Side-chain swaps in a nanobody against a Thermus zinc ribbon protein

The target is a TFIIB-type zinc ribbon-containing protein from Thermus, possibly just one domain of it.

Target sequence: MVCPVCGEALELEGYEVGDLVDCEACGAVLRLLSDGGLEVVVPPGGEKEPLWGLEAYGDGEEAVLRFSDGTLEEEVRVAKAELAEALRRLEEGVGDEAPEEAEDEPNQEPDYLTVHVEAEPGPLVLRRIVYRGAPDLLEFTLPSGSVYEFPFREALALLRPVVG

The binder is a 123-residue nanobody, numbered sequentially along its chain rather than by an antibody scheme.

Starting sequence: QVQLVESGGGLVQAGGSLRLSCAASESLSNFATMGWFRQAPGPEREFVATIVIGVGSTYYRNSVKGRFTISRDNAKNTVYLQMNNMKPEDTAVYYCAASRWLGGYGPQFFAYWGQGTQVTVSS

The two are predicted to dock like this:
């Protein structure tokens, strides 16, 4: 069997369908398929990031957010004013569940902040995920139930110009 | 119509350096991400480096980390790839690409491509 990315021979003895295989030559992470093939899960030099994207643009008073996993695309429309307020609250650390600060725990912070935004075709849920020692994420839960995550500062920089 | 024009390719000795430039026909702020891909004979275009325009975050293929640096000059609408300690396996046509999408490395997310510039590393 050969790596589909670089052509290096791979020894797959002892692997089962669904197992992950690292290519020593190029660093790709591959998954063994039921037909004996290999699917690229992490490309060479890649972080373990999903192959997905977020696009945003203005349309009158609305912001249009488009999400993709590389195959399917989904869209939500949200009032620019609503999205701007949501982003401000997430940046300032204020969520919809008005967080009760632990008055005697200055080193204890919420793991995430959640803001619900009215949108079409249904509500959009934004969640800032706070990590110790890693960049925060911005998580979008769409009306469909699909979930997408991006580095918080990158998502904010993408969305802020759209909402003005 | 968006146009991306690469320059700076050529022949370099192994261990040498080369700097690629990509001039965009419009403001870089119109894109979420810009990057460099390369294509050697055989396999498809492979990811080399990307930069998130709004914040300057950079991402690299593992085989070029520490050797290549992507950067931008917003005033000149230009993205750069500084390639140091070059190896024969870096030989390829290098493409500048731009996307309105934030996120993934895959070429399917990049709608705008340059014509490519040849980089050849001699041993």
């Amino acid at each position: 069997m050969v790596c589909p990315v670089c052509g290096e021979a791979l020894e797959l003895e002892g692997y089962e369908v669904g197992d992950l295989v690292d290519c020593e030559a190029c660093g790709a992470v591959l998954r063994l398929l039921s037909d004996g093939g290999l699917e690229v899960v992490v490309p060479p030099g890649g972080e373990k990031e999903p192959l997905w994207g977020l696009e945003a643009y203005g349309d009158g008073e609305e912001a249009v957010l488009r999400f993709s996993d590389g195959t399917l695309e989904e869209e939500v429309r949200v009032a620019k004013a609503e999205l701007a307020e949501a982003l401000r609250r997430l940046e300032e650390g204020v969520g919809d569940e008005a967080p009760e600060e632990a008055e005697d725990e200055p080193n204890q912070e919420p793991d995430y902040l959640t803001v619900h935004v009215e949108a079409e075709p249904g509500p959009l849920v934004l969640r800032r995920i706070v990590y110790r020692g890693a960049p925060d994420l911005l998580e979008f839960t769409l009306p469909s139930g699909s979930v997408y995550e991006f580095p918080f500062r990158e998502a904010l920089a993408l969305l802020r110009p759209v909402v003005g | 119509q968006v146009q991306l024009v690469e320059s700076g390719g050529g022949l370099v000795q192994a261990g040498g350096s080369l700097r690629l430039s990509c001039a965009a026909s419009e403001s870089l702020s119109n894109f979420a991400t810009m990057g460099w891909f390369r294509q050697a004979p055989g396999p498809e275009r492979e990811f080399v480096a990307t930069i998130v325009i709004g914040v300057g975050s950079t991402y690299y293929r593992n085989s070029v980390k520490g050797r290549f640096t992507i950067s931008r000059d917003n005033a000149k609408n230009t993205v750069y790839l500084q390639m140091n300690n070059m190896k024969p396996e870096d030989t390829a046509v290098y493409y500048c690409a731009a996307s309105r999408w934030l996120g993934g490395y895959g070429p399917q997310f990049f709608a705008y491509w340059g014509q490519g510039t040849q980089v050849t590393v001699s041993s």

The site on the target includes a loop ending at Trp52, the strand from Gly53 to Glu55, strand residues around Phe67 and Phe150, and a helix carrying Glu154 and Leu158. The nanobody's CDR2 loop meets the helix, while its CDR3 loop lies along the strands and reaches the helix too. All structures and binding effects here are computed estimates, untested by experiment.

Per the model, glutamine in place of the binder's Phe109, in CDR3, probably impairs recognition of the target. Phenylalanine rests against the target's Trp52, whereas glutamine only grazes Leu51, and the binder shifts. A flexible polar amide seems a poor substitute for a ring beside tryptophan.

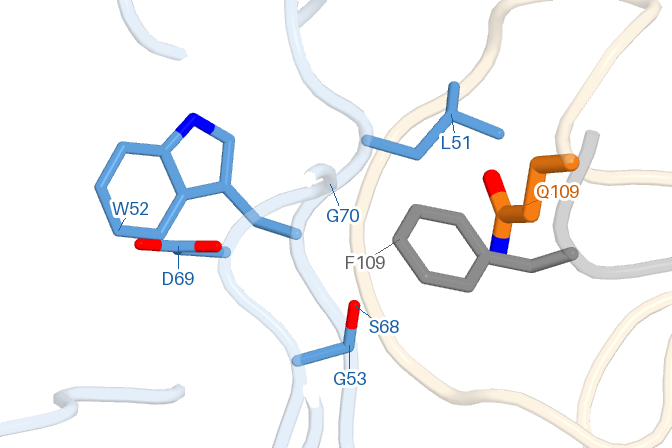
Glutamine in place of Phe109 near the target's Leu51 and Trp52, with the old side chain gray, the new one orange and target residues blue. Dashes in these pictures mark polar contacts in a single prediction; only those that persist from model to model count as bonds in the text.

With phenylalanine in place of the binder's Leu102, in CDR3, affinity is estimated to be far lower than that of the best design so far. Leucine nestles among the target's Phe150, Glu154, Ala155 and Leu158, and its backbone hydrogen-bonds to that of Leu54. The variant has no reliable placement, suggesting that being hydrophobic is not enough here.

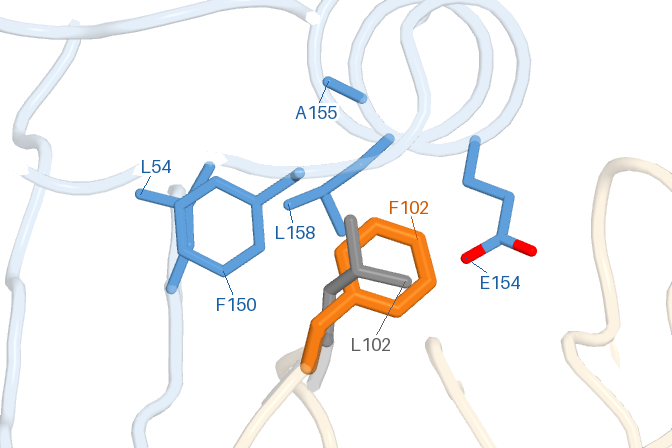
Phenylalanine in place of Leu102, overlaid on the earlier pose near the target's Leu54, Phe150 and Leu158.

My guess is that arginine in place of the binder's Asn30, in CDR1, greatly weakens binding. Asparagine has no steady contact with the target, yet the variant cannot be placed with confidence. The contacts do not explain this result.

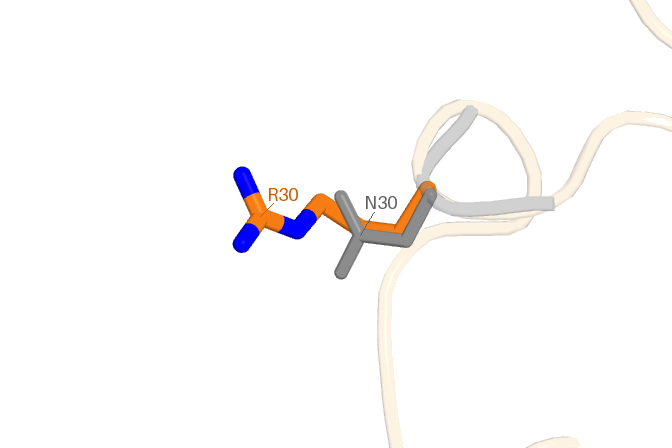
Arginine in place of Asn30, overlaid on the earlier pose, with no target residue close enough to draw.

One would expect the variant with arginine in place of Tyr59, in the binder's CDR2, to bind much more weakly than the best design so far. Tyrosine hydrogen-bonds to the target's Glu154. Arginine could in principle pair with that acid, but no dependable pose emerges, so geometry may matter more than charge.

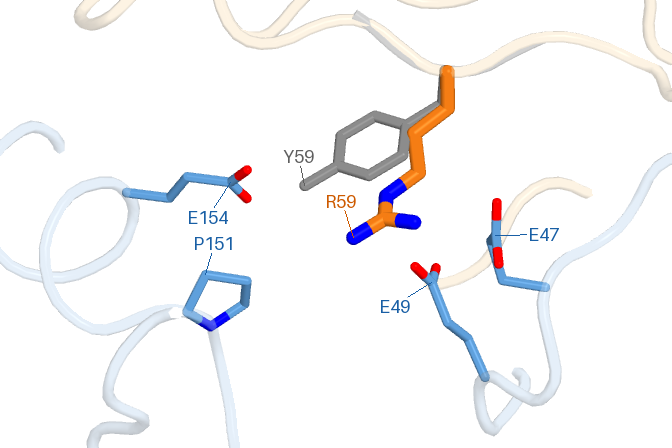
Arginine in place of Tyr59, overlaid on the earlier pose near the target's Glu47, Glu49 and Glu154.

Per the model, histidine in place of the binder's Val52, in CDR2, probably impairs recognition severely. Valine sits against the target's Glu154, and with histidine the docking becomes uncertain. The larger, polar ring may not fit that space.

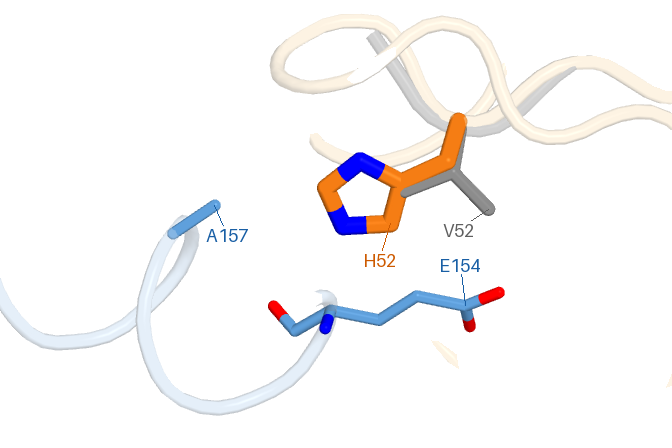
Histidine in place of Val52, overlaid on the earlier pose near the target's Glu154 and Ala157.

With tyrosine in place of the binder's Val55, also in CDR2, estimated affinity is close to that of the best design so far. Both side chains lean on the target's Arg153 and Glu154. There appears to be room for a ring but little to gain from it, and valine stays.

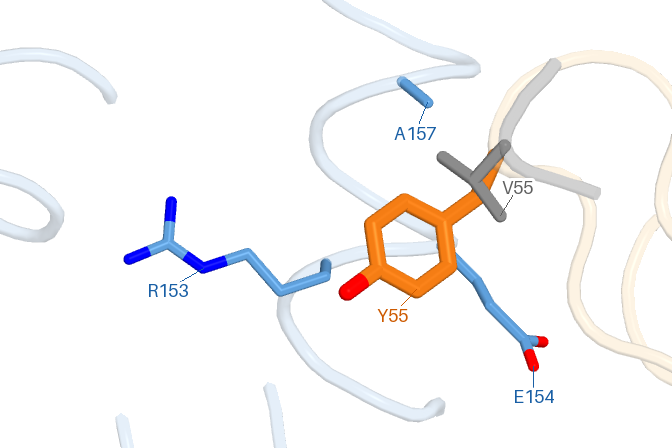
Tyrosine in place of Val55 near the target's Arg153, Glu154 and Ala157, with the old binder overlaid on the new pose.

My guess is that aspartate in place of the binder's Arg100, in CDR3, weakens binding sharply. Arginine lies against the target's Glu55, while the variant finds no convincing position. Putting a negative charge beside that glutamate plausibly causes repulsion.

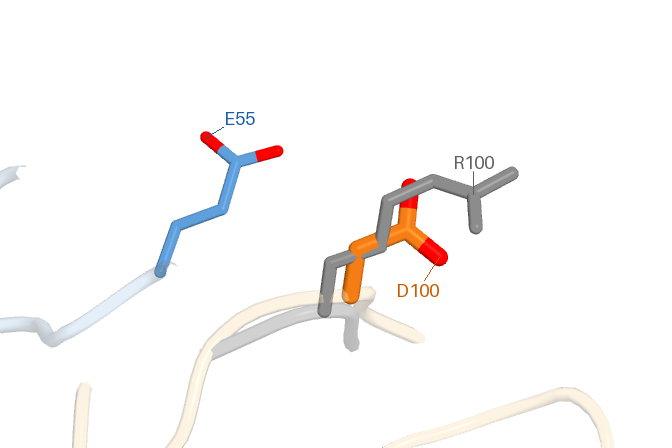
Aspartate in place of Arg100 near the target's Glu55.

One would expect histidine in place of the binder's Leu102 to give much weaker binding than the best design so far. No trustworthy pose replaces leucine's fit against the target's Phe150 and Leu158. Histidine is flat like phenylalanine and also polar, probably a poor match for these nonpolar neighbors.

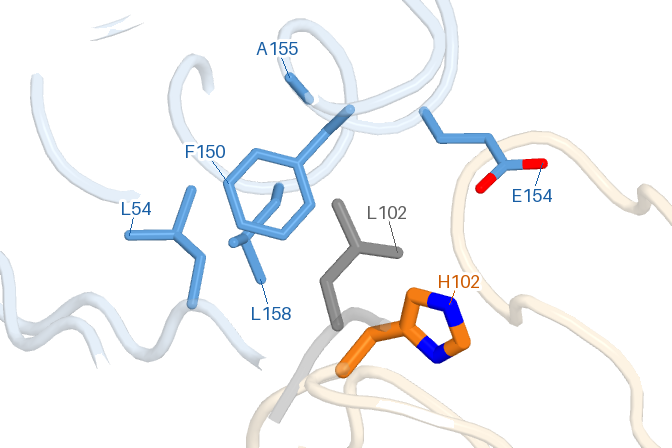
Histidine in place of Leu102, overlaid on the earlier pose near the target's Phe150, Ala155 and Leu158.

Per the model, lysine in place of the binder's Val52 probably does serious harm to recognition. Valine's contact with the target's Glu154 gives way to an uncertain pose, despite the complementary charge. Together with histidine, this suggests that the position prefers something compact and nonpolar.

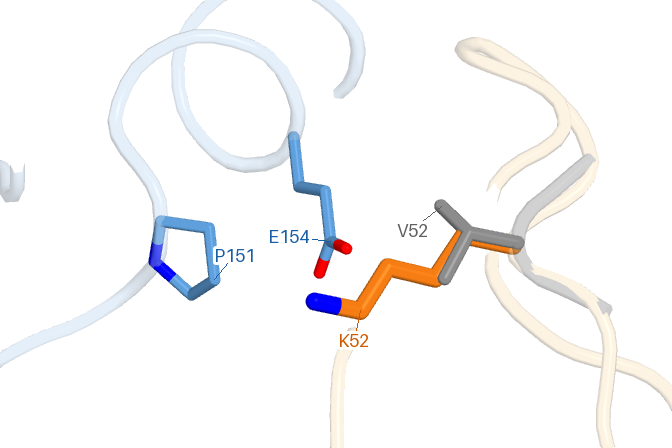
Lysine in place of Val52, overlaid on the earlier pose near the target's Pro151 and Glu154.

The variant with alanine in place of the binder's Leu102 has an estimated affinity far below that of the best design so far. Alanine could still make the backbone hydrogen bond to the target's Leu54, yet no reliable complex is found. Its methyl group presumably leaves the space by Phe150 and Leu158 unfilled.

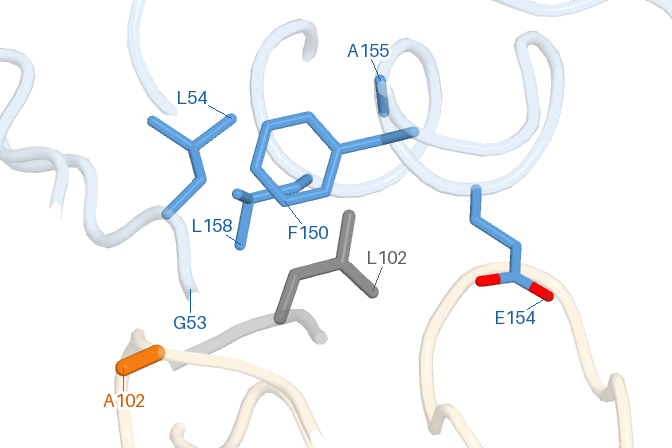
Alanine in place of Leu102, overlaid on the earlier pose near the target's Leu54, Phe150 and Leu158.

My guess is that tyrosine in place of the binder's Gly103, in CDR3, greatly weakens binding. Glycine just brushes the target's Trp52 and Phe150, and the variant does not dock convincingly. A large ring may crowd this spot or disturb the loop's shape.

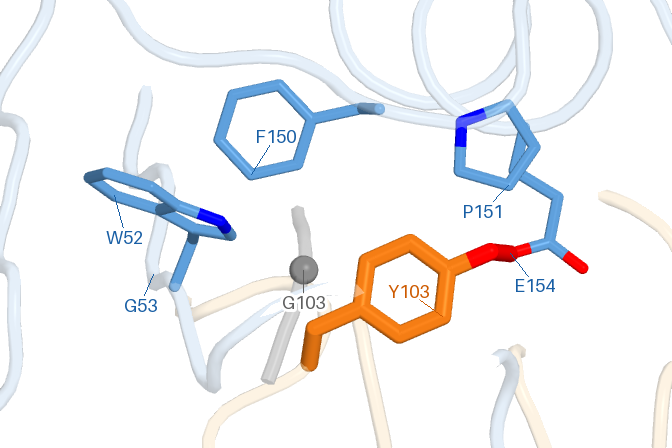
Tyrosine in place of Gly103 near the target's Trp52, Phe150 and Pro151.

One would expect the variant with tryptophan in place of the binder's Leu102 to bind far more weakly than the best design so far. Leucine's seat between the target's strand and helix again gives way to an unreliable pose. With smaller, larger and more polar replacements all faring poorly, leucine's particular size and shape seem to matter.

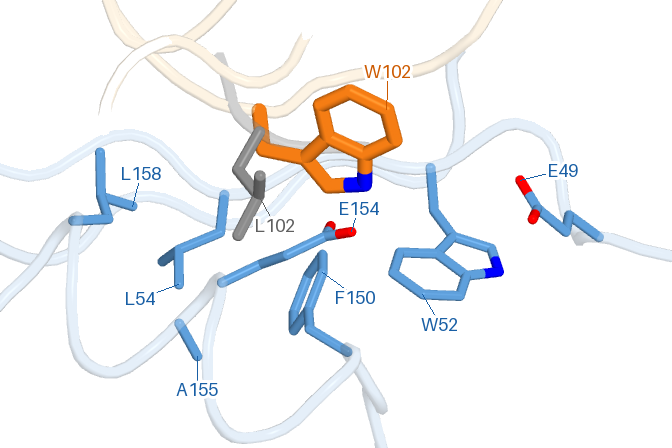
Tryptophan in place of Leu102, overlaid on the earlier pose near the target's Leu54, Phe150 and Leu158.

Per the model, phenylalanine in place of the binder's Tyr59 probably impairs recognition severely. This swap removes only the hydroxyl, the natural partner for the hydrogen bond to the target's Glu154, and the placement becomes doubtful. Given the arginine result too, the position seems to need a polar group held where tyrosine's ring holds it.

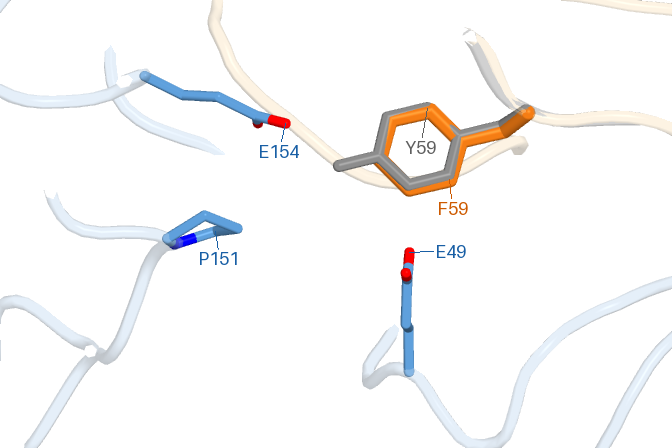
Phenylalanine in place of Tyr59, overlaid on the earlier pose near the target's Glu49, Pro151 and Glu154.

With leucine in place of the binder's Trp101, in CDR3, affinity is estimated to fall far below that of the best design so far. Tryptophan spreads over the target's Gly53 to Glu55, Arg66 to Ser68, and Glu73. The variant has no dependable pose, likely because leucine cannot cover so broad a surface.

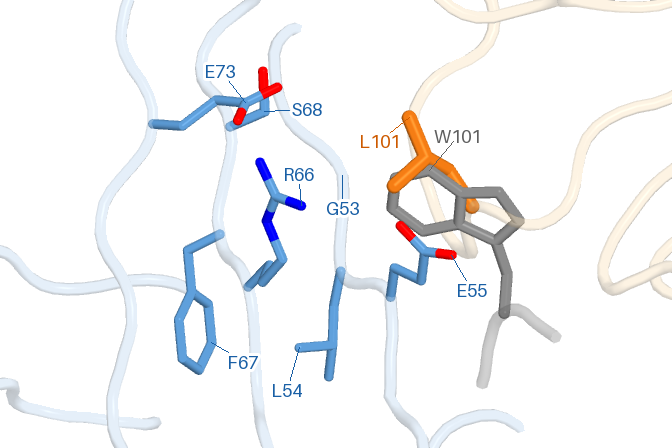
Leucine in place of Trp101 near the target's Leu54, Glu55, Arg66 and Phe67.

My guess is that valine in place of the binder's Gly103 weakens binding by a wide margin. Where glycine lightly touches the target's Trp52 and Phe150, valine leaves the docking unresolved. The contacts alone do not show why so modest an addition costs so much.

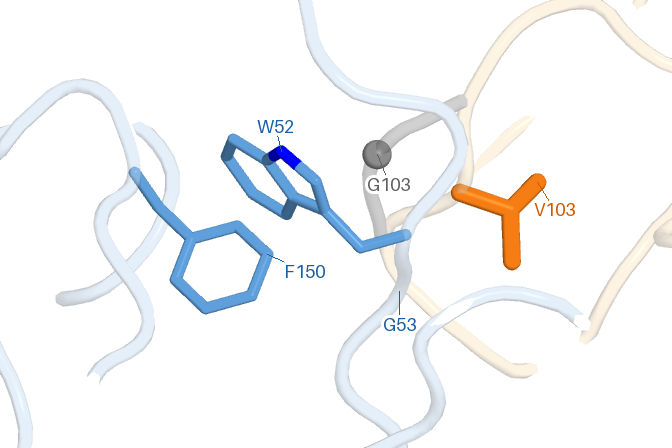
Valine in place of Gly103, overlaid on the earlier pose near the target's Trp52, Gly53 and Phe150.

One would expect the variant with arginine in place of the binder's Tyr105, in CDR3, to bind more tightly than the best design so far. Tyrosine only skims the target's Leu51, and arginine only skims Pro50. The binder shifts, however, so that its Ser57 packs against the target's Glu154 and its Phe109 gains contact with Gly53 and Ser68. The benefit may come from this repositioning, perhaps helped by a positive charge near a glutamate-rich loop. Arg105 is carried forward.

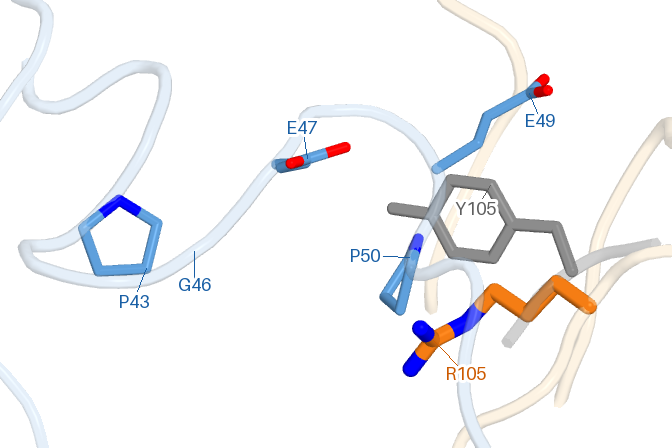
Arginine in place of Tyr105 near the target's Glu47, Glu49 and Pro50.

Per the model, threonine in place of the binder's Gly103, with Arg105 present, probably enhances recognition further. Glycine brushes the target's Pro50, Trp52 and Phe150, whereas threonine hydrogen-bonds to the backbone of Trp52. The binder's Gly104 gives up its own backbone bond to Trp52, and its Tyr59 moves from the target's Glu154 to Glu47, Glu49 and Pro50. Threonine resembles valine in size, so a compact hydrogen-bonding side chain may be what suits this spot. However, valine and tyrosine were tried without Arg105, so the hydroxyl cannot take sole credit. Thr103 is kept.

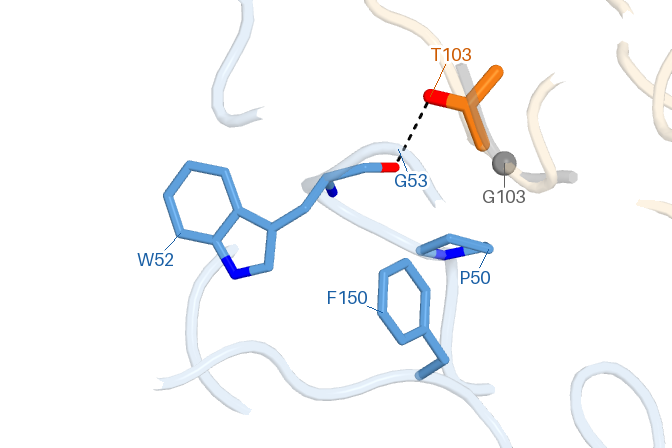
Threonine in place of Gly103 near the target's Pro50, Trp52 and Phe150.

The best design overall carries Thr103 and Arg105, and is predicted to bind far better than the start, with a confidently modeled interface.

Final sequence: QVQLVESGGGLVQAGGSLRLSCAASESLSNFATMGWFRQAPGPEREFVATIVIGVGSTYYRNSVKGRFTISRDNAKNTVYLQMNNMKPEDTAVYYCAASRWLTGRGPQFFAYWGQGTQVTVSS

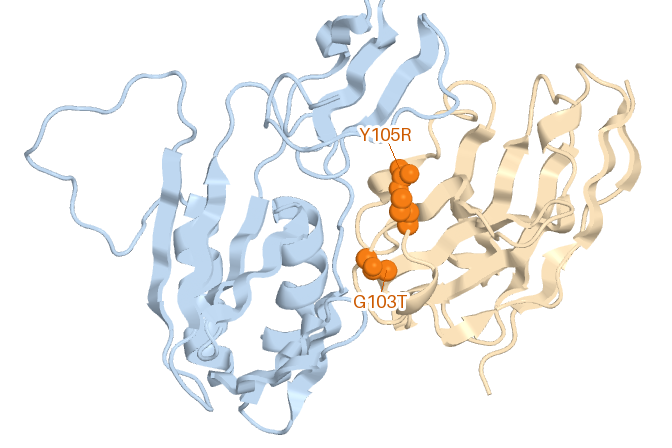
The whole final complex, with the target pale blue, the binder pale orange and the side chains that differ from the start as orange spheres.

The predictions favor a binder anchored by CDR3: a broad tryptophan at 101 across the target's strands, leucine at 102 against Phe150 and Leu158, and an aromatic ring at 109 on Trp52. Toward the target's acidic loop they favor arginine at 105 with threonine at 103. In the final model, Thr103 bonds to the target's Trp52 backbone, Gly104 bonds to the Pro50 backbone, and Arg105 forms a salt bridge with Glu49.

In CDR2, the predictions favor compact valine at 52 and retain Ser57's hydrogen bond, both against the target's Glu154, while position 55 accepts valine or tyrosine. They also favor tyrosine at 59, which ends up hydrogen-bonded to the target's Lys48 backbone. Judged on the starting design, the swaps to avoid are those that resize Leu102, shrink Trp101, make 109 polar, remove Tyr59's hydroxyl, or put an acid at 100 or valine or tyrosine at 103. Acidic as this site is, positive charge is no general remedy, since it is predicted to hurt at binder positions 30, 52 and 59.